# Editing an antibody Fv against amantadine-binding protein

The target was amantadine-binding protein: GSHMGDAQDKLKYLVKQLERALRELKKSLDELERSLEELEKNPSEDALVENNRLNVENNKIIVEVLRIILELAKASAKLA

The starting Fv, with its heavy chain (HC) and light chain (LC) each numbered sequentially: VH: QVQLQQWGAGLLKPSETLSLTCGVYGESISDKDWSWVRQPPGKRLEWIGEIDEGEWTIYHPSLKSRVTISLDMSKNQFSLNLTSVTAADTAVYFCAREVYKLSPYLDPWGQGTLVTVSS VL: DIQMTQSPSFVSASVGDRVTITCRASQGIGKRLAWYQQKPGKAPKLVIYAASNLASGVPSRFSGSGSGTEFTLTISSLQPEDFATYYCQHKNIYPSFGQGTKLEIK

Folding the sequences together gives this model.
């Protein structure tokens, strides 16, 4: 059955997930910025494809961050 | 290039304590989760638990009363203790790093340690 | 508690064949599913993460798809080194592994 400790464990786990996802987001944004600089300096089809790939990856991470934030809000609301 | 290497005794008698250690090479043990997983002969993988750099642990409910996972930052190692073993605890035990990118997954894994509980 | 069920339990196929393995979750899990390959006597190796993302160093003949409750791992042209057992895995707080699909080459 549910226990207050179990509910607190879920909240702490979600906070940890968010911290790790935000770290991945920062890394993704840095990669995307470097890719854009390379595309601007040395345009090529390969550089454009890589920039597009990194942009999609970045957007996927943002969606995941938003999902975790929503789950945190839901979990917190249940404890109130 | 991160590598995990594990060690510990592989032959135990009923009621003894299983003790395994996993060394982490190529990165610091901080800012990741570190897991133990086991695989009974011919059966599916069964997650045991995990620990992070703050020594926060989460254990599978079926094992929670018998399991302790510990972390040694100075040695860059983490360990598994499972008390009161029985034949049902016979399995290959793996350590693994939990990584989060879009979802949590385990990569890399240690080489595995066969633990046999006999009479 | 989310249960992961794989099908089929066993596949016998020839080199060059296209092989598809299915994993079903008892509840919707978005795309939060990983696939692992395990050869006898060895640790599992990550193949796919987040349903469709190829892990580093994994050949492009491997692909993953799916969302919600149904997921697939596909090998487009089976090679001899692909003989292994494949596991799907989901993790919320507690991970759940599928029972495995053993891929055997004729």
């Amino acid at each position: 059955g549910s226990h207050m400790g179990d509910a607190q464990d879920k909240l702490k786990y979600l906070v940890k997930q968010l911290e790790r996802a935000l770290r991945e987001l920062k890394k993704s944004l840095d990669e995307l910025e470097r890719s854009l600089e390379e595309l601007e300096k040395n345009p090529s089809e390969d550089a454009l494809v890589e920039n597009n790939r990194l942009n999609v990856e970045n957007n996927k991470i943002i969606v995941e961050v938003l999902r975790i934030i929503l789950e945190l809000a839901k979990a917190s609301a249940k404890l109130a | 290039q991160v590598q995990l290497q594990q060690w510990g005794a592989g032959l135990l008698k009923p009621s003894e304590t299983l003790s395994l250690t996993c060394g982490v090479y190529g990165e610091s043990i901080s800012d990741k989760d570190w897991s133990w997983v086991r695989q009974p002969p011919g059966k599916r993988l069964e997650w045991i638990g995990e620990i992070d750099e703050g020594e926060w642990t989460i254990y599978h409910p079926s094992l929670k009363s018998r399991v302790t996972i510990s972390l040694d930052m100075s040695k860059n190692q983490f360990s598994l203790n499972l008390t009161s073993v029985t034949a049902a605890d016979t399995a290959v035990y793996f350590c693994a790093r939990e990584v989060y990118k879009l979802s949590p997954y385990l990569d890399p894994w240690g080489q595995g340690t066969l633990v046999t509980v006999s009479s | 508690d989310i249960q992961m069920t794989q099908s089929p339990s066993f596949v016998s196929a020839s080199v060059g064949d296209r092989v598809t393995i299915t994993c079903r979750a008892s509840q919707g899990i978005g795309k939060r599913l990983a696939w692992y390959q395990q050869k006898p006597g060895k640790a599992p190796k990550l193949v796919i993460y987040a349903a469709s993302n190829l892990a580093s160093g994994v050949p492009s003949r491997f692909s993953g798809s799916g969302s919600g409750t149904e997921f697939t791992l596909t090998i487009s042209s089976l090679q001899p080194e692909d003989f292994a057992t494949y596991y799907c895995q989901h993790k919320n707080i507690y991970p759940s592994f599928g029972q495995g699909t053993k891929l055997e080459i004729k």

All structures and binding outcomes here were predicted from modeled complexes, not measured.

## Variant 1

LC Ile93→Val shortened a CDR-L3 side chain that lay against target Lys10 and Tyr13. Predicted affinity was essentially unchanged, and the starting design remained the parent. Valine kept both contacts and added target Asp9, suggesting that the missing methyl group was dispensable.

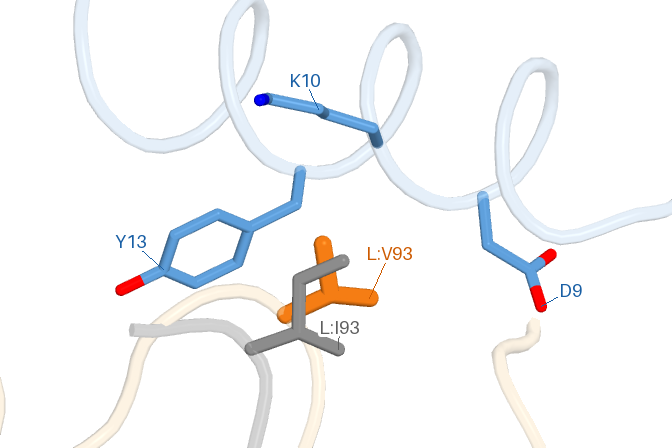
LC Ile93→Val, with the old side chain in gray, the new one in orange, and target Asp9, Lys10 and Tyr13 in blue. Here and below, any dashes link polar atoms that lie close in one sampled model; the text follows the consensus of the predictions, so the two can differ.

## Variant 2

HC Asp31→Glu lengthened a CDR-H1 residue whose backbone hydrogen-bonded to target Arg20. The edit was predicted to be harmless but was not kept. Glutamate rested against target Arg23 instead, apparently an even trade.

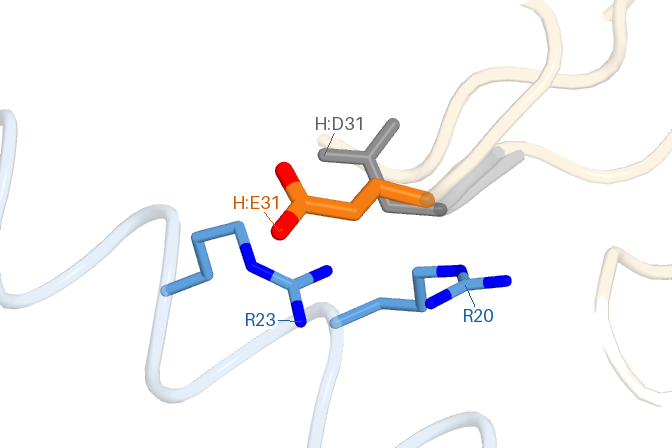
HC Asp31→Glu beside target Arg20 and Arg23.

## Variant 3

HC Trp56→Tyr, in CDR-H2, was paired with LC Ile93→Val. The tryptophan had leaned on target Lys12, and the isoleucine on target Lys10 and Tyr13. This variant scored below the parent. Valine behaved as before, while tyrosine only grazed target Lys16. Since the valine alone had been neutral, losing the broad indole surface was the likely cost.

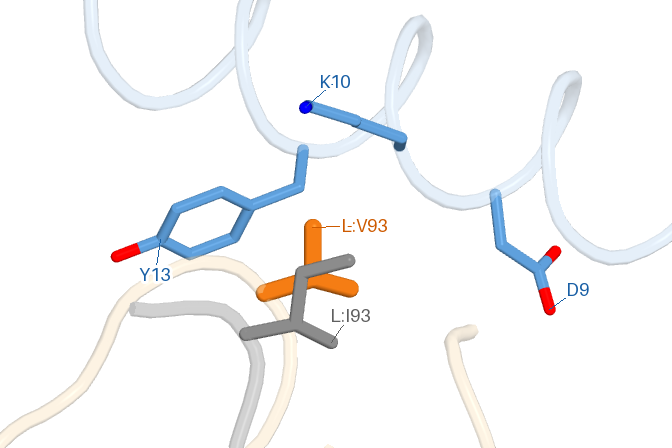
LC Ile93→Val with target Asp9, Lys10 and Tyr13.

## Variant 4

HC Lys32→Asp and LC Arg32→Tyr changed the first CDR of each chain. The lysine had brushed target Arg20, and the arginine had pressed against the similarly charged target Arg67. Predicted affinity rose, making this the new parent.

HC Asp32 formed a salt bridge with target Arg23, while LC Tyr32 packed against target Glu64 and Arg67 and hydrogen-bonded to both. Each edit removed a positive charge near a target arginine, so either could have helped by relieving repulsion.

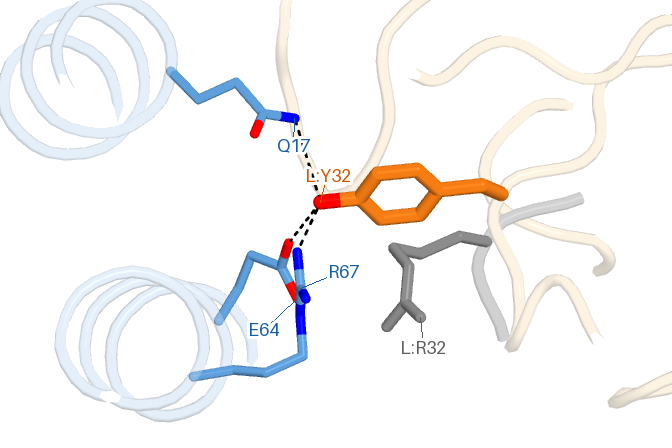
LC Arg32→Tyr among target Gln17, Glu64 and Arg67.

## Variant 5

HC Tyr105→Ile replaced a CDR-H3 residue with no persistent target contact. Computed binding went down. Isoleucine made no steady contact either, but HC Tyr100 lost its packing against target Arg20, and HC Lys101 its salt bridge to target Glu57. The original ring may have braced the loop.

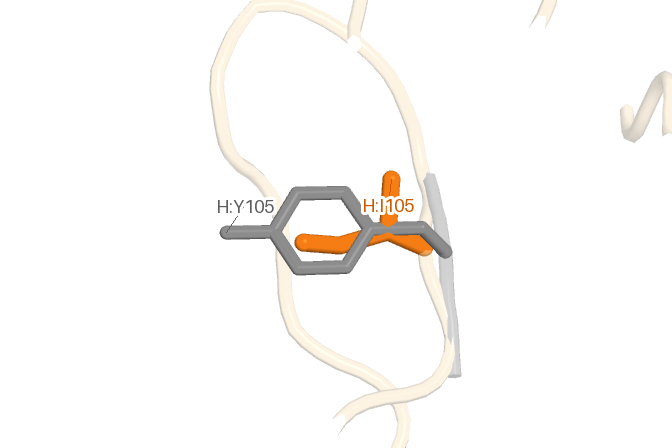
HC Tyr105→Ile, with no target residue near enough to draw.

## Variant 6

HC Asp52→Ser came with LC Tyr32→Phe. The CDR-H2 aspartate had formed a salt bridge with target Lys16, and the tyrosine had hydrogen-bonded to target Glu64 and Arg67. Predicted affinity fell sharply. The complex could not be modeled reliably, so the new contacts were unknown. Removing a carboxylate and a hydroxyl plausibly weakened two separate polar anchors.

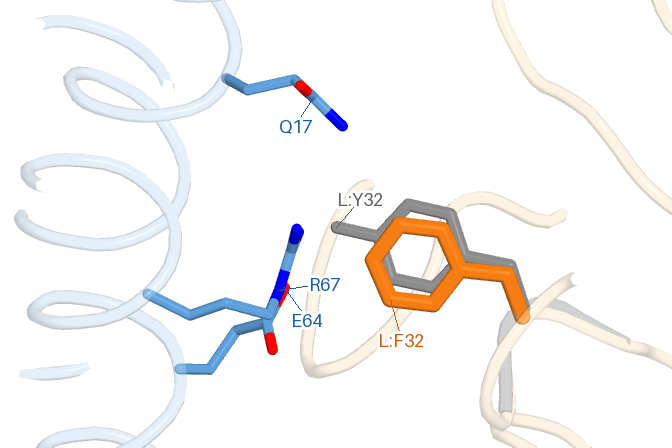
LC Tyr32→Phe overlaid on the parent's pose, near target Gln17, Glu64 and Arg67.

## Variant 7

HC Ile58→Leu accompanied HC Tyr100→Ser. The isoleucine had skimmed target Tyr13 and Lys16, whereas the tyrosine spanned target Gln17, Arg20, Ala21, Glu64 and Ile68, hydrogen-bonding to the glutamate. The pair was computed to be unfavorable.

In a shifted pose, leucine met target Asp9 and serine hydrogen-bonded to target Arg20. Serine probably could not replace a ring that bridged two helical segments, although the leucine may have contributed.

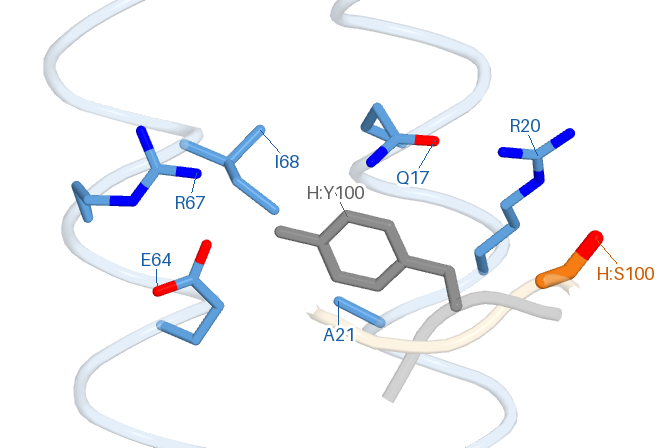
HC Tyr100→Ser facing target Gln17, Arg20, Ala21, Glu64, Arg67 and Ile68.

## Variant 8

HC Asp52→Leu changed a salt-bridge partner of target Lys16, and LC Tyr94→Asp changed a CDR-L3 residue without steady contact. Together they were predicted to be harmful. Leucine lay against target Tyr13 and Lys16, while the new aspartate found no lasting partner. Hydrophobic contact seemed a poor substitute for charge pairing, though neither edit was tested alone.

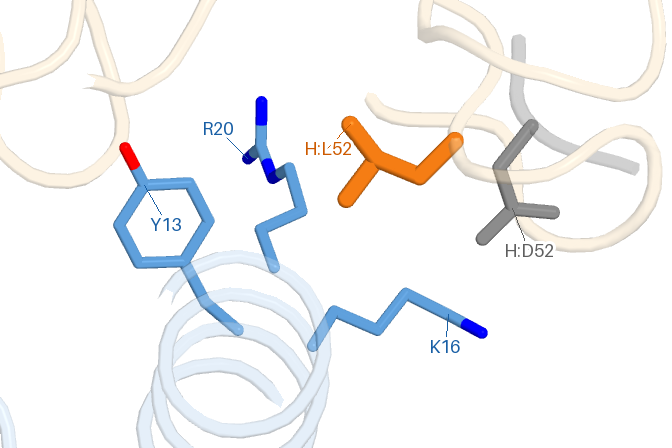
HC Asp52→Leu near target Tyr13, Lys16 and Arg20.

## Variant 9

LC Gly30→Glu and LC Lys31→Asn, in CDR-L1, were combined with LC Lys91→Tyr in CDR-L3. Only LC Lys91 had engaged the target steadily, through a hydrogen bond to its Tyr13. Computed binding went down steeply. No trustworthy pose emerged, so contacts could not explain the loss.

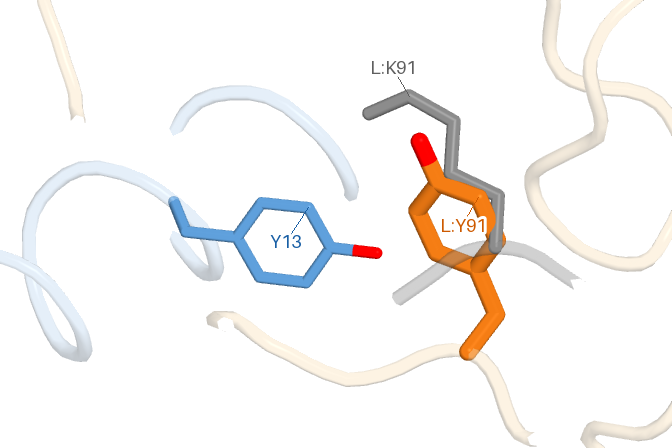
LC Lys91→Tyr beside target Tyr13.

## Variant 10

HC Glu98→Leu, LC Asn92→Asp and LC Ile93→Phe all bordered target Tyr13. The glutamate had grazed it, the asparagine had made a backbone hydrogen bond to it, and the isoleucine had touched both it and target Asp9. The variant scored above the parent and replaced it.

Aspartate kept the backbone bond, phenylalanine kept both packing partners, and leucine had no steady contact. HC Tyr100 gained target Tyr13 while giving up target Ala21 and Glu64. A larger aromatic surface, an acid near target Lys10, or removal of a poorly paired charge could each have helped.

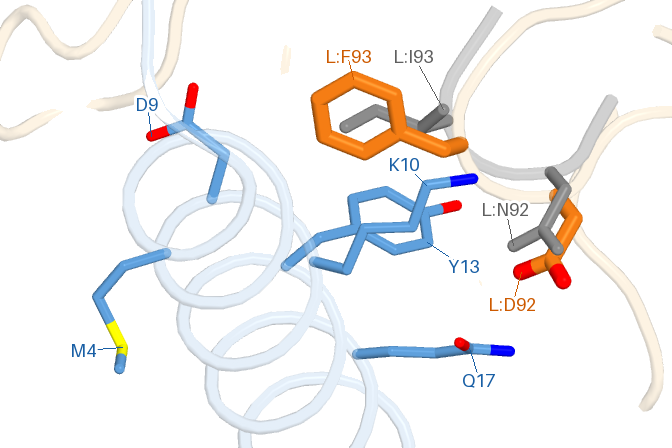
LC Ile93→Phe and LC Asn92→Asp with target Met4, Asp9, Lys10, Tyr13 and Gln17.

## Variant 11

HC Asp33→Pro, HC Trp56→Asp and HC Leu102→Glu altered all three heavy-chain CDRs. On the target, the aspartate had paired with Arg20, the tryptophan had covered Lys12 and Tyr13, and the leucine had rested on Lys60 and Ile61. The combination was computed to be strongly unfavorable. It gave no dependable pose, perhaps because a salt bridge and two nonpolar side chains were removed at once.

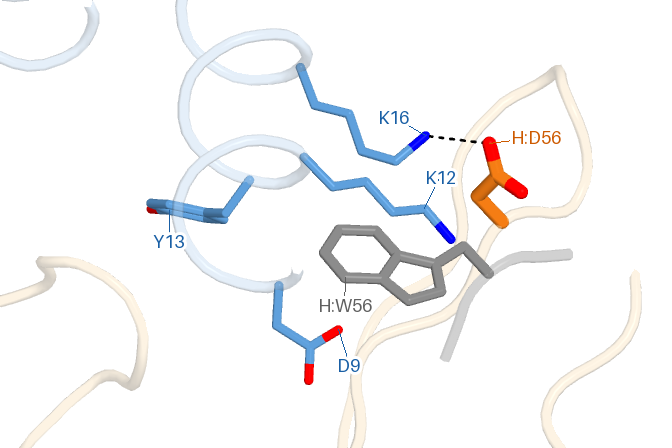
HC Trp56→Asp alongside target Asp9, Lys12, Tyr13 and Lys16.

## Variant 12

HC Glu53→Arg reversed the charge of a CDR-H2 residue salt-bridged to target Arg20. Predicted affinity fell. The bridge disappeared and the new arginine sat near target Arg23, so attraction had probably become repulsion.

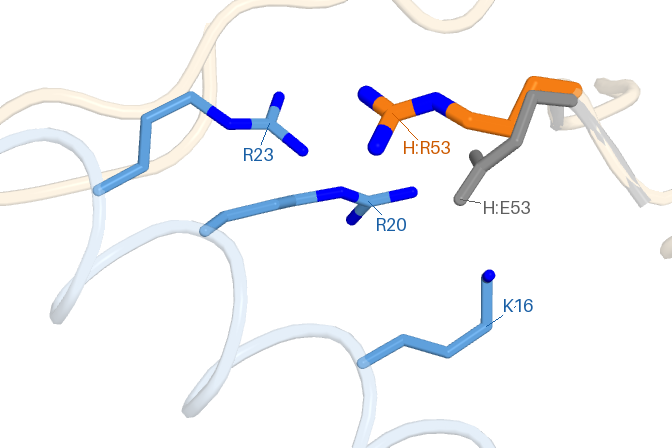
HC Glu53→Arg near target Lys16, Arg20 and Arg23.

## Variant 13

HC Asp32→Tyr, HC Glu53→Gly and LC Lys91→Gln came together. The glutamate had bridged to target Arg20; by now the aspartate only brushed target Arg20 and Arg23, and the lysine target Tyr13. The variant scored below the parent.

The pose shifted, leaving tyrosine grazing target Lys27, glutamine grazing target Tyr13, and glycine without a partner. Losing the acid at HC position 53 was again a plausible cause.

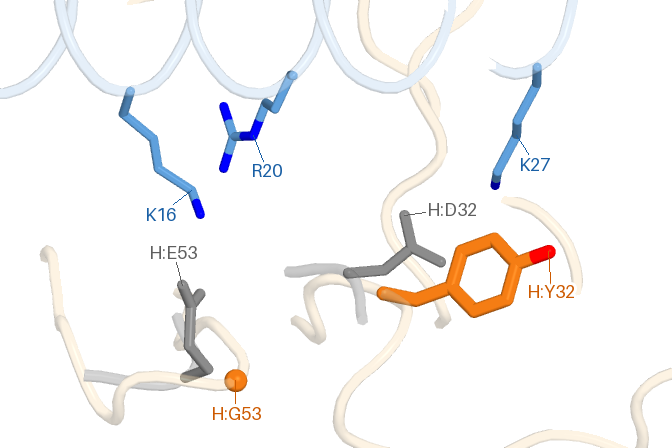
HC Asp32→Tyr and HC Glu53→Gly with target Lys16, Arg20 and Lys27.

## Variant 14

LC Pro95→Leu replaced a CDR-L3 proline that made no steady target contact. The edit was predicted to be helpful and was carried forward. Leucine also stayed off the target, but LC Lys91 now packed against target Tyr13, and HC Glu53 gained a salt bridge to target Arg23. The effect was presumably indirect, perhaps through freeing the loop's backbone.

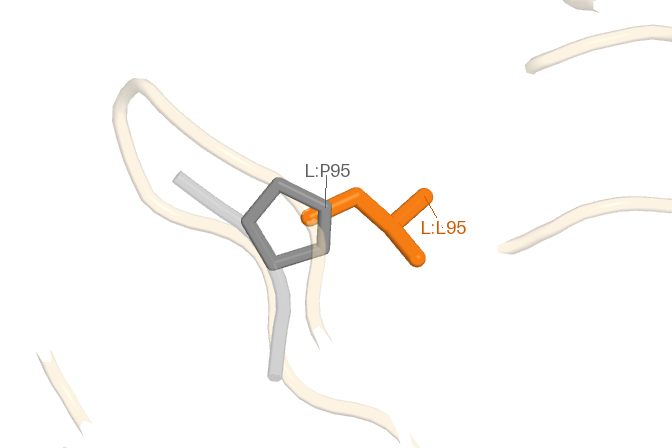
LC Pro95→Leu, with no target residue within drawing range.

## Variant 15

LC Ala55→Gln, at a CDR-L2 position without steady contact, joined LC Lys91→Tyr, where the lysine lay against target Tyr13. Computed binding went down markedly.

Glutamine remained unengaged, while tyrosine kept the packing and hydrogen-bonded to target Arg20. However, the pose moved and the salt bridges reshuffled: HC Glu50 switched from target Lys16 to Arg20, which HC Glu53 lost. The bulky ring may have pushed the Fv out of register.

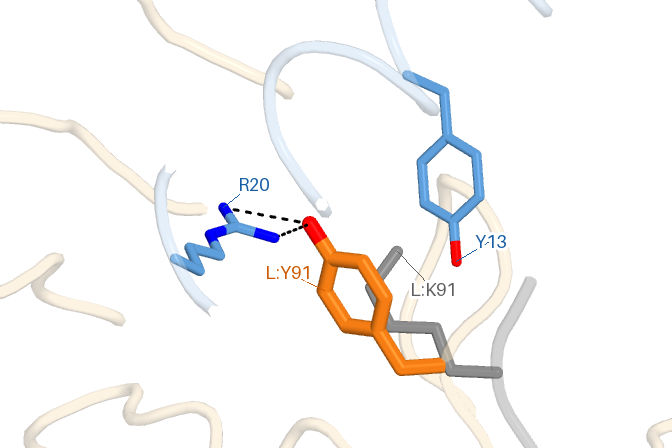
LC Lys91→Tyr with target Tyr13 and Arg20.

## Variant 16

LC Asp92→Gln changed a residue that held target Tyr13 through a backbone hydrogen bond. It was computed to be unfavorable. That bond survived, so the contacts did not explain the drop. Losing a longer-range attraction to target Lys10 was one possibility.

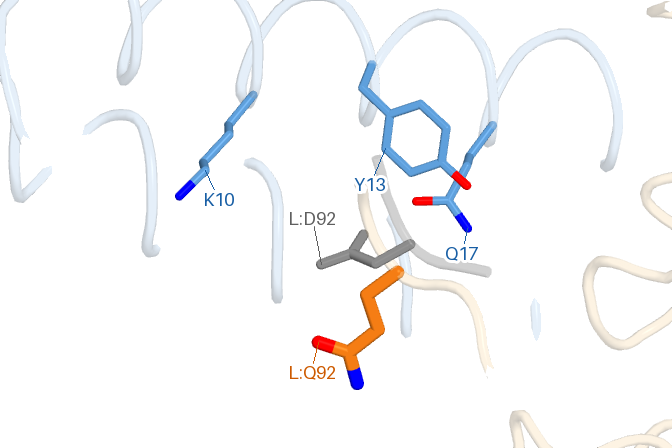
LC Asp92→Gln near target Lys10, Tyr13 and Gln17.

## Variant 17

HC Glu53→Arg, LC Lys31→Asn and LC Lys91→Tyr were combined. The glutamate had paired with target Arg20 and Arg23, LC Lys31 had no steady partner, and LC Lys91 had rested on target Tyr13. The variant scored far below the parent.

In a displaced pose, arginine approached target Arg23, asparagine stayed unengaged, and tyrosine spread over target Tyr13, Gln17 and Arg20. Charge repulsion probably compounded the kind of shift seen in variant 15.

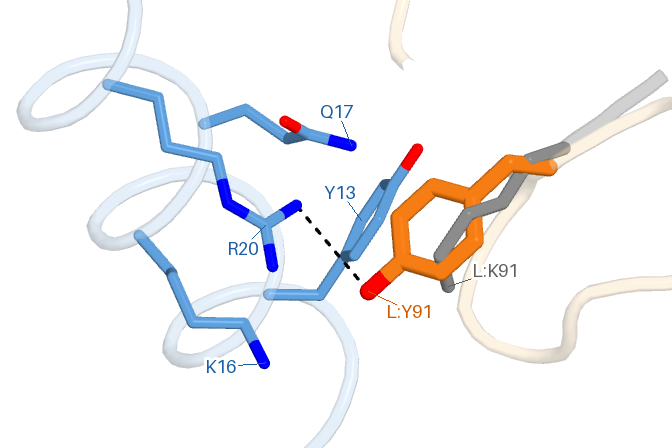
LC Lys91→Tyr among target Tyr13, Lys16, Gln17 and Arg20.

## The final design and what the target favored

Variant 14 was the best design overall: VH: QVQLQQWGAGLLKPSETLSLTCGVYGESISDDDWSWVRQPPGKRLEWIGEIDEGEWTIYHPSLKSRVTISLDMSKNQFSLNLTSVTAADTAVYFCARLVYKLSPYLDPWGQGTLVTVSS VL: DIQMTQSPSFVSASVGDRVTITCRASQGIGKYLAWYQQKPGKAPKLVIYAASNLASGVPSRFSGSGSGTEFTLTISSLQPEDFATYYCQHKDFYLSFGQGTKLEIK

It carried HC Lys32→Asp and Glu98→Leu, with LC Arg32→Tyr, Asn92→Asp, Ile93→Phe and Pro95→Leu. Its computed binding was far above the start's, and its interface was modeled with moderate confidence.

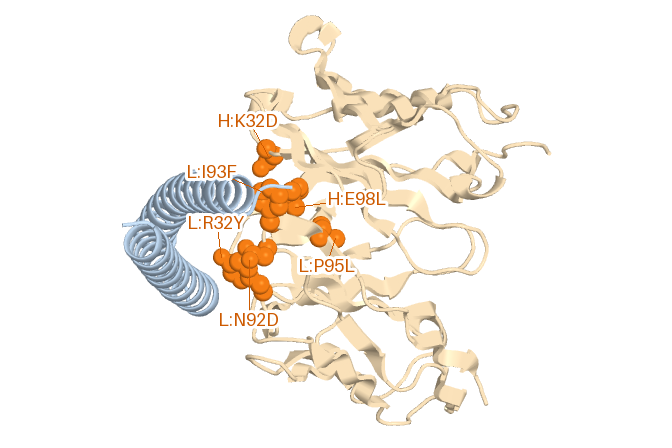
The final complex, with the target pale blue, the binder pale orange, and side chains that differ from the start as orange spheres.

The predictions favored acids at HC positions 33, 50, 52 and 53, facing the target's basic helical stripe of Lys16, Arg20 and Arg23. Around target Tyr13 they favored aromatic surface from HC Trp56, HC Tyr100 and LC Phe93, alongside LC Lys91 and Asp92. On the other helical segment, HC Lys101 paired with target Glu57, HC Leu102 covered target Lys60 and Ile61, and LC Tyr32 offered a hydrogen-bonding ring to target Glu64 and Arg67.

Single edits supported HC Glu53 and LC Asp92, as well as HC Tyr105 and LC Leu95 behind the contact surface; the other preferences rested on grouped edits or contacts alone. The predictions argued against placing positive charges beside the target's arginines, removing the acids around its Lys16 and Arg20, or shrinking the binder's aromatics. They also disfavored every variant with tyrosine at LC position 91, although that edit was never tested alone.